Minibinder edits against an IS200-like transposase domain

A tyrosine on an exposed strand marked this site on the target, a transposase IS200-like domain-containing protein from Desulfobacterales. The binder had 64 residues. All structures and outcomes here were computed, and none was tested experimentally.

Target sequence: MKYERALALQKLGRDPEGIHVQLKYHLAWNVRHRMSVFNPINDFISFAHDAFLLCSEKVNGFVELLYLAPDHVHLYIESDGELSVEEIIRRVKRFSNNAILEKYSFLREKLVKDTEIWDEAYFVETVG

Starting binder: QVYAQITVNSPRFAGIIKALVREMVEYAEREGAVLVDEDGNEITVEEAEELLKKGRPSIAVVPR

The two are predicted to dock like this:
Amino acid sequence: MKYERALALQKLGRDPEGIHVQLKYHLAWNVRHRMSVFNPINDFISFAHDAFLLCSEKVNGFVELLYLAPDHVHLYIESDGELSVEEIIRRVKRFSNNAILEKYSFLREKLVKDTEIWDEAYFVETVG
Amino acid sequence: QVYAQITVNSPRFAGIIKALVREMVEYAEREGAVLVDEDGNEITVEEAEELLKKGRPSIAVVPR
Repeated sequence: MKYERALALQKLGRDPEGIHVQLKYHLAWNVRHRMSVFNPINDFISFAHDAFLLCSEKVNGFVELLYLAPDHVHLYIESDGELSVEEIIRRVKRFSNNAILEKYSFLREKLVKDTEIWDEAYFVETVG
Repeated sequence: QVYAQITVNSPRFAGIIKALVREMVEYAEREGAVLVDEDGNEITVEEAEELLKKGRPSIAVVPR
């Protein structure tokens, strides 16, 4: 908290008439039915990791921490406040899902039709 | 094959880093795998925690 307050005051001092936004979230979700879709796909974690970093940038967010496990994801992301957290999650899930299924199309056969590899539920908390 | 991977871009996550590294260790023990740095060098839990606290980007769990 003290570090974050000091940063906020520094930004206001640099541009006292501007609008300054710092929103930080911890996001998490499971793979649908907690399937371990990452094993035994050789480069899956590396590919999915890069896909999440790219997708997070498309929401104009800064990834502070990204953790990928075989059946779930943790994403700590700083937002500029232009998108709701719900919209951030929706975009990150959709873009990563589409990238993964384009590269590993056999995973489509493991999914219920018209569903994504990610579970629909998610966890959100603010951090700061 | 990578079983799990973490990237940390901010040094302020000491508590969550420790928790996630512990989960990675449990995964490594279960699979007979090891923790590695970005260069593929095997590292200890303590080394992983120190690298991530300094804002080094990536630690992964890989087979031996």

The binder's first strand paired with the target's backbone at Glu64, Leu66 and Leu68, while its first helix covered that tyrosine, Tyr67, along with Leu65 and Tyr76. Each trial edited the current lead, initially the starting binder, and was compared with it.

Trial 1. A4K/L20I came out behind in the prediction. The binder's Ala4, on the strand, had only grazed the target, while Leu20, on the helix, had rested against the target's Leu65 and Tyr67. The variant could not be placed reliably, so neither the added charge nor the β-branched helix residue could be singled out. Both edits were dropped.

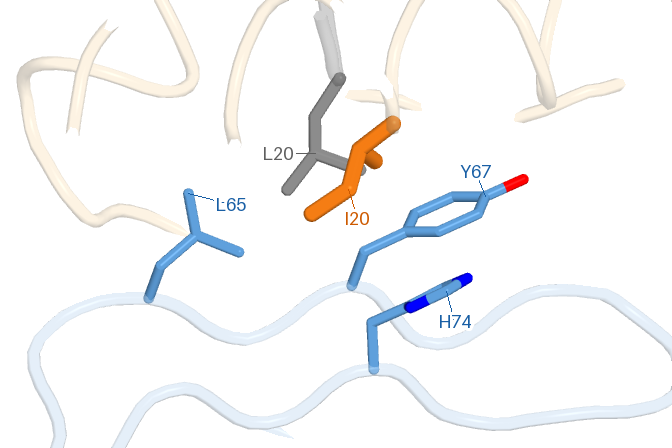
L20I near the target's Leu65, Tyr67 and His74, with the old side chain gray, the new one orange and target residues blue. Only one of the repeated predictions is pictured each time, with dashes for its possible hydrogen bonds; the text goes by what most predictions agree on, which may be fewer bonds.

Trial 2. F13L/E23I left the modelled interaction about the same. In the binder's loop, Leu13 kept phenylalanine's contact with the target's Leu65 and Tyr76 but not Glu64. On the helix, Ile23 gave up glutamate's hydrogen bonds to the target's Tyr67 and His72 and only brushed Tyr67. Those bonds were apparently dispensable, but neither edit was kept.

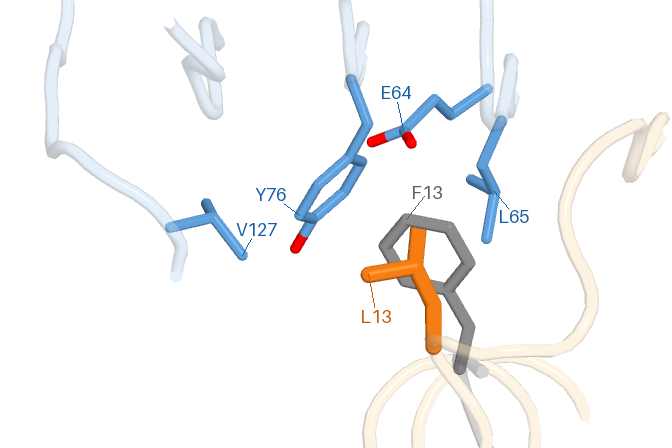
F13L with the target's Glu64, Leu65, Tyr76 and Val127.

Trial 3. With V8N/S10H, the modelled interaction got weaker. The binder's strand residue Val8 had touched the target's Leu65, and loop residue Ser10 had touched Glu64. No dependable binding arrangement emerged. Replacing a strand-favoring, nonpolar valine with asparagine may have hurt, though its effect was not separated from the histidine's. The pair was discarded.

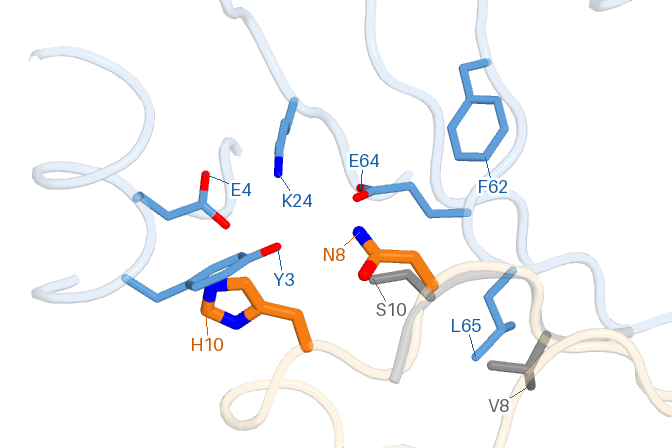
V8N/S10H laid onto the earlier design's pose, with the target's Lys24, Phe62, Glu64 and Leu65.

Trial 4. I6L came out level in the prediction. Leucine at this binder strand position lay against the target's Leu65 and Tyr67 just as isoleucine had, suggesting that the nonpolar patch accepted either shape. The current lead stayed.

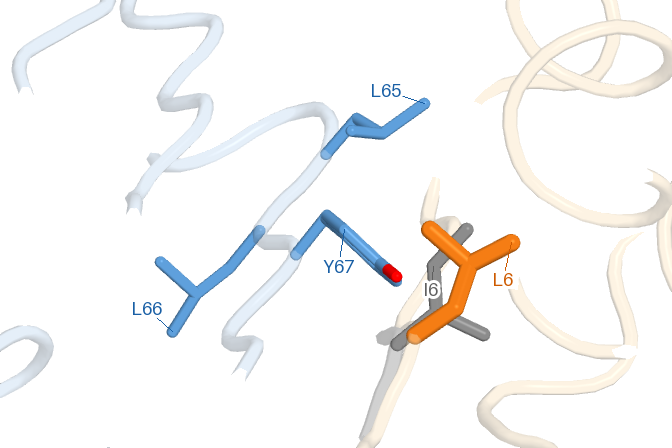
I6L with the target's Leu65, Leu66 and Tyr67.

Trial 5. A4F/L20Y came out far ahead in the prediction. Where alanine had hardly reached, the binder's Phe4 settled against the target's Tyr67, Ala69 and Pro70. Tyr20 kept leucine's contacts with Leu65 and Tyr67 and extended to the target's His74 and Tyr76, packing against and hydrogen bonding to both. The rings probably filled unused space, with the hydroxyl suiting the patch's polar rim, although their separate shares were unknown. The binder lost Glu23's bond to the target's His72 and Tyr27's contact with Pro70. This variant became the current lead.

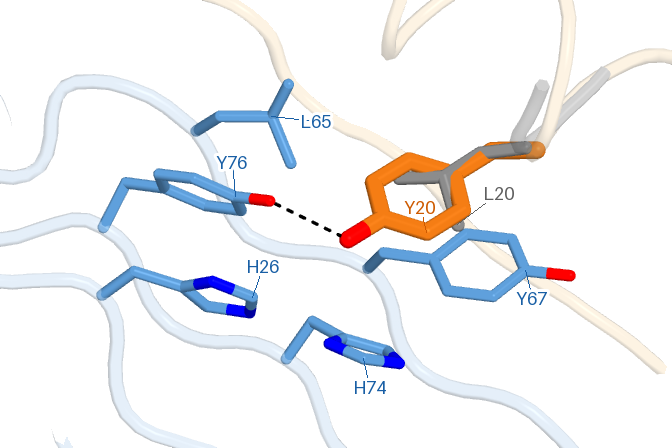
L20Y with the target's His26, Leu65, Tyr67, His74 and Tyr76.

Trial 6. N9Y/R12Q made little difference to the modelled interaction. In the binder's loop, Tyr9 held the backbone bond to the target's Glu64 and packed against Leu53 and Val63, but lost asparagine's Phe62 contact and bond to the Val63 backbone. Gln12 replaced arginine's salt bridge to Glu64 with a hydrogen bond, also removing a positive charge near the target's Lys24. Gains and losses may have cancelled, and the edits were not retained.

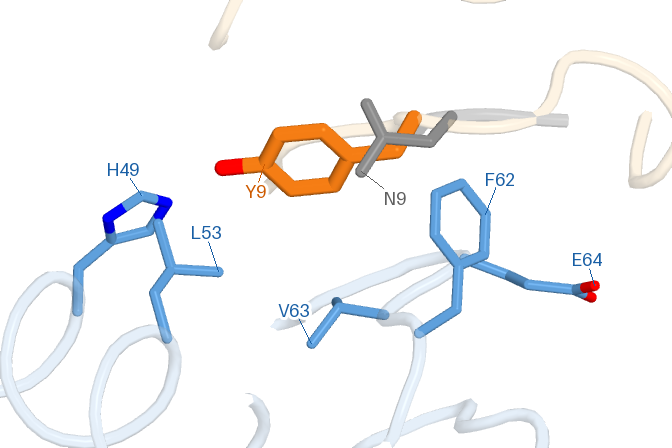
N9Y with the target's His49, Leu53, Phe62, Val63 and Glu64.

Trial 7. Q5Y/V8D fell behind in the prediction. The binder's strand slipped: Tyr5 bonded to the backbone of the target's Leu66 and packed against His49 and Leu53, while the binder's Tyr3 took over Gln5's pairing with Leu68. Asp8 lost valine's contact with the target's Leu65 and sat beside the likewise negative Glu64, and the binder's Phe4 left Ala69 and Pro70. Either the bulky ring or the acid could have driven the shift. Neither was kept.

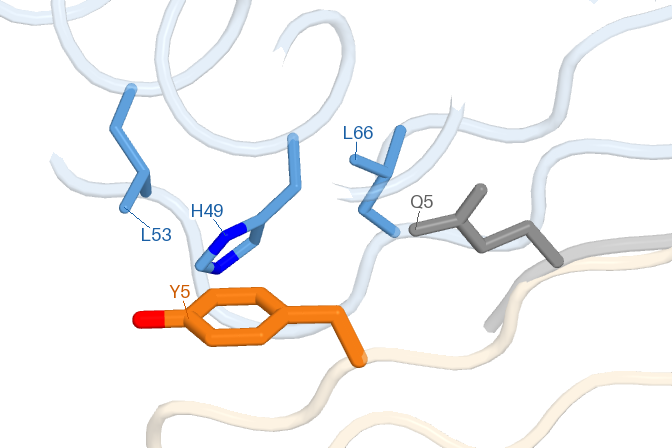
Q5Y with the target's His49, Leu53 and Leu66, the old binder laid onto the new pose.

Trial 8. The modelled interaction weakened with T7M. Methionine preserved the binder strand's backbone bond to the target's Leu66, but merely packed against His49, to which threonine had hydrogen bonded. New contacts near the binder's N-terminus did not compensate. Threonine's hydroxyl, and perhaps its preference for strands, seemed to matter, and Thr7 stayed.

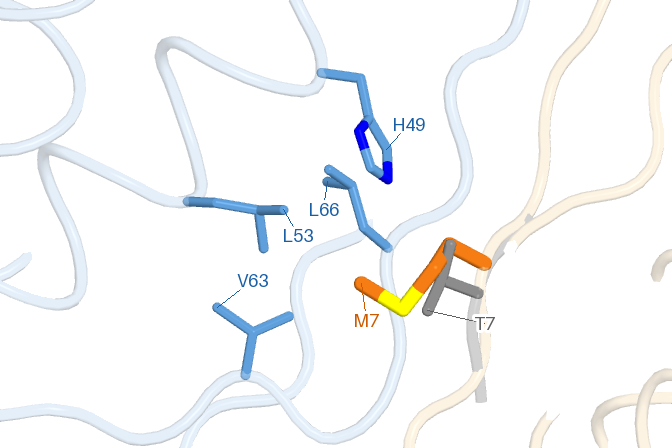
T7M with the target's His49, Leu53, Val63 and Leu66.

Trial 9. S10Y/Y20I came out far behind in the prediction, and no trustworthy pose was found. Isoleucine lacked the reach and hydroxyl with which the binder's Tyr20 had engaged the target's His74 and Tyr76. That was a plausible cause, but the ring replacing Ser10 beside the target's Glu64 could also have contributed. The current lead was unchanged.

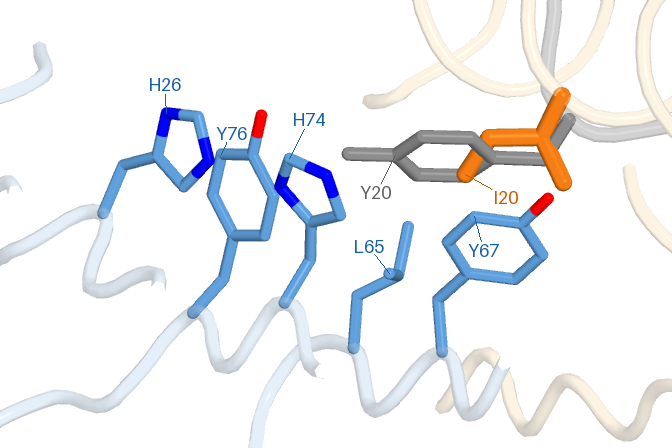
Y20I with the target's His26, Leu65, Tyr67, His74 and Tyr76.

Trial 10. I6L/S10R strengthened the modelled interaction. The binder's Leu6 again matched isoleucine's contacts. Where serine had only touched the target's Glu64, Arg10 formed salt bridges with Glu64 and Glu78, packed against Phe62 and made a backbone bond to Glu64. Since I6L alone had been neutral earlier, arginine likely supplied the gain, its attraction to the acids outweighing the target's nearby Lys24. Both edits were carried forward.

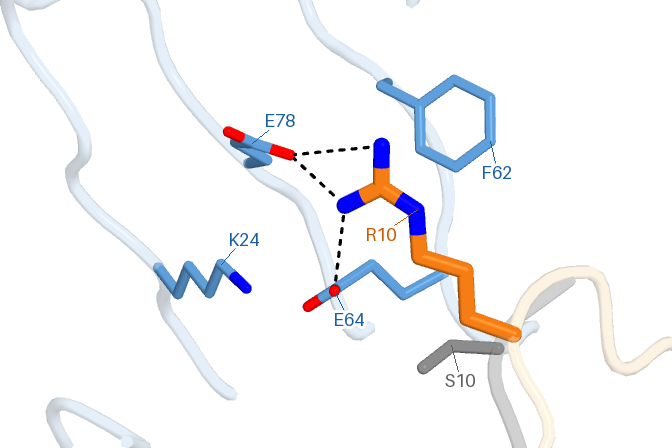
S10R with the target's Lys24, Phe62, Glu64 and Glu78.

Trial 11. N9L neither gained nor lost appreciably in the prediction. The binder's Leu9 packed against the target's Val63 instead of Phe62 and Glu64, and lost asparagine's hydrogen bond to the Val63 backbone. The backbone pairing with Glu64 survived, as it had with tyrosine, and perhaps mattered more than the side chain. Asn9 stayed.

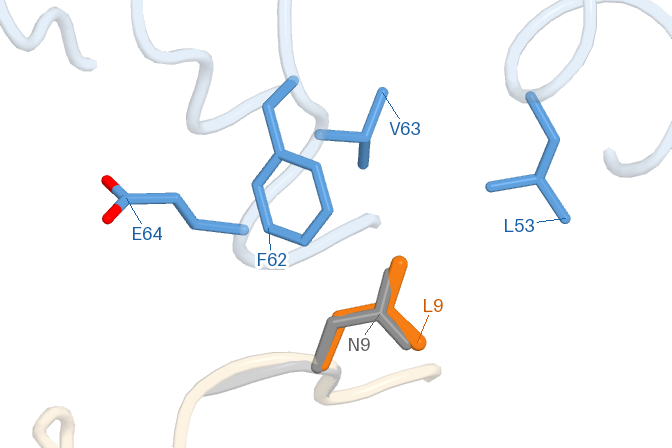
N9L with the target's Leu53, Phe62, Val63 and Glu64.

Trial 12. Q5E made the modelled interaction weaker. Like glutamine, the binder's Glu5 touched the target's His49 and paired with the Leu68 backbone, so the contacts did not explain the loss. Partly burying a charge near the target's Ile45 may have been costly. The edit was dropped.

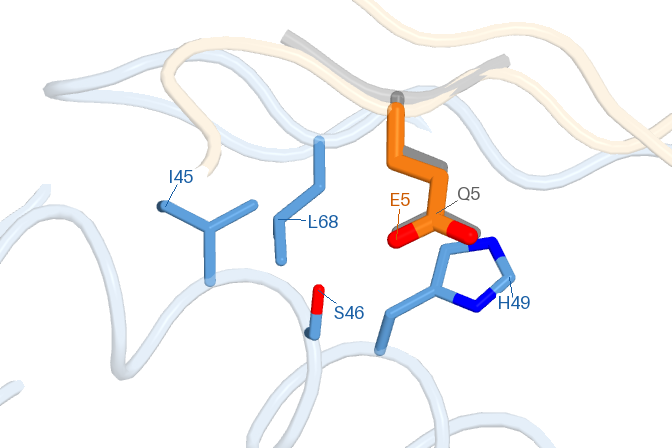
Q5E with the target's Ile45, Ser46, His49 and Leu68.

Trial 13. F4I/R10F finished behind in the prediction. The binder's Ile4 retained phenylalanine's contacts with the target's Tyr67, Ala69 and Pro70. Phe10 still touched Glu64 and paired with its backbone, but lost arginine's salt bridges to Glu64 and Glu78 and its Phe62 contact. The missing charge was the likelier cause, though the edits were not tried separately here. Neither was adopted.

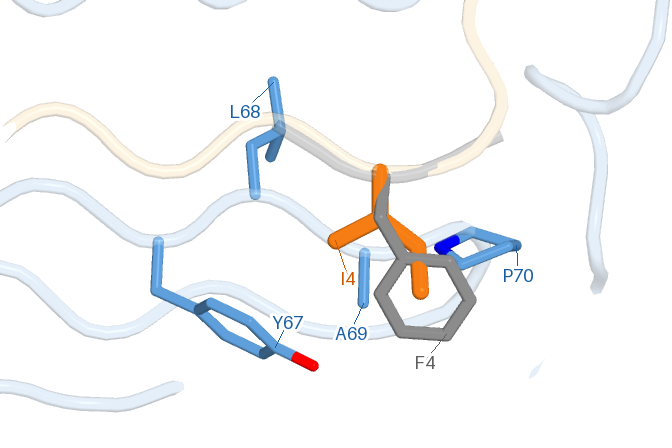
F4I with the target's Tyr67, Leu68, Ala69 and Pro70.

Trial 14. With F4V/F13L, the modelled interaction held roughly steady. The binder's Val4 reached the target's Tyr67 and Ala69 but no longer Pro70. Leu13 left Glu64 and Leu65 and only skimmed Tyr76, and the binder's Glu23 lost its bond to Tyr67. Neither phenylalanine seemed essential in this background, but both remained in the current lead.

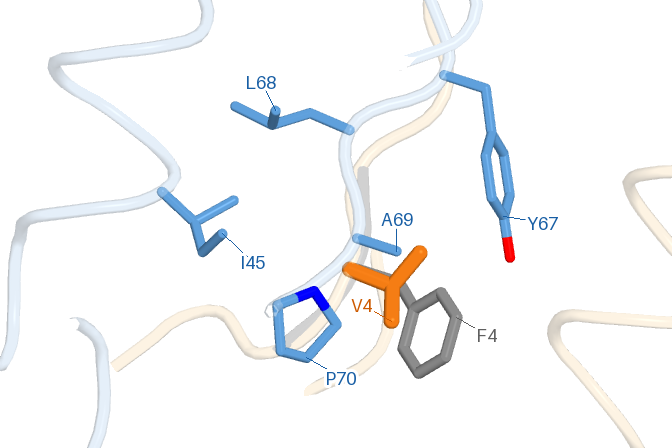
F4V with the target's Ile45, Tyr67, Leu68, Ala69 and Pro70.

Trial 15. Q5I came out ahead in the prediction. The binder's Ile5 kept glutamine's backbone bond to the target's Leu68 and contact with His49, and added packing against Ile45 and Ser46. A nonpolar, β-branched side chain probably suited both the strand and the facing target helix, consistent with glutamate's poorer showing. The variant became the current lead.

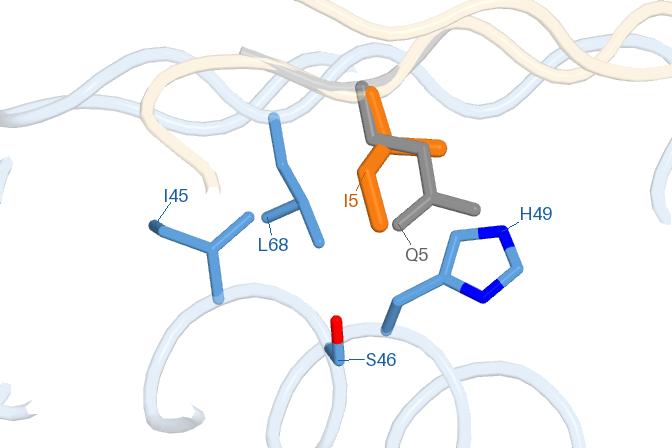
Q5I with the target's Ile45, Ser46, His49 and Leu68.

Trial 16. F13Y/E23Q left the prediction essentially unchanged. The binder's Tyr13 kept phenylalanine's packing, added a hydrogen bond to the target's Glu64 and reached Val127. Gln23 still bonded to Tyr67 but no longer packed against it. The extra contacts brought no evident net benefit, and the edits were not kept.

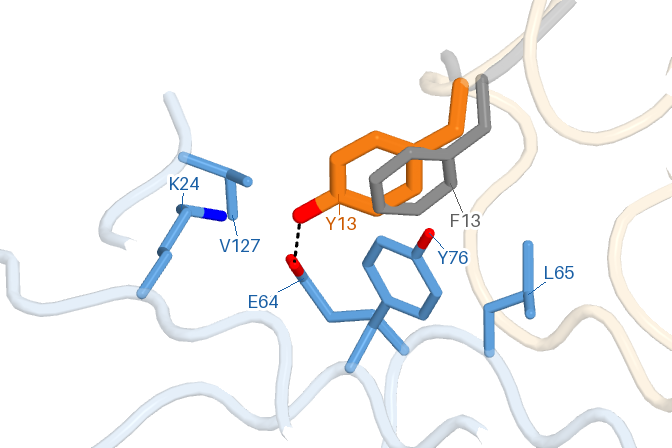
F13Y with the target's Lys24, Glu64, Leu65, Tyr76 and Val127.

The best design overall came from trial 15 and carried A4F/Q5I/I6L/S10R/L20Y. It came out far ahead of the starting binder in the prediction, with a confidently modelled interface.

Final binder: QVYFILTVNRPRFAGIIKAYVREMVEYAEREGAVLVDEDGNEITVEEAEELLKKGRPSIAVVPR

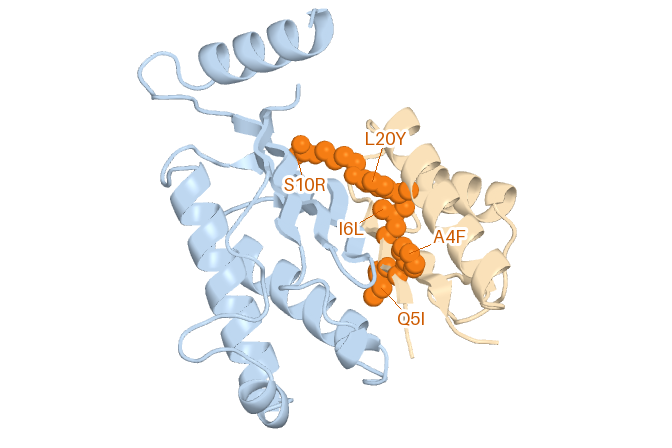
The final complex, with the target pale blue, the binder pale orange and side chains that differ from the start as orange spheres.

The predictions favored a binder strand paired in register with the target's Glu64, Leu66 and Leu68. Along it, they favored isoleucine at binder position 5 against the target's Ile45 and His49, threonine at 7 to hydrogen bond with His49, and nonpolar residues at 4, 6 and 8 over the surface from Leu65 to Pro70. Off the strand, they favored arginine at 10 for the target's Glu64 and Glu78, and tyrosine at 20 to span Leu65, Tyr67, His74 and Tyr76, though neither was introduced alone. Binder positions 9, 12, 13 and 23 tolerated the substitutions tried.

The clearest things to avoid were glutamate at binder position 5 and methionine at 7, each predicted to weaken the interaction by itself. Lysine at 4, tyrosine at 5, asparagine or aspartate at 8, aromatic rings at 10 and isoleucine at 20 appeared only in pairs that came out behind, so the evidence against each was less direct.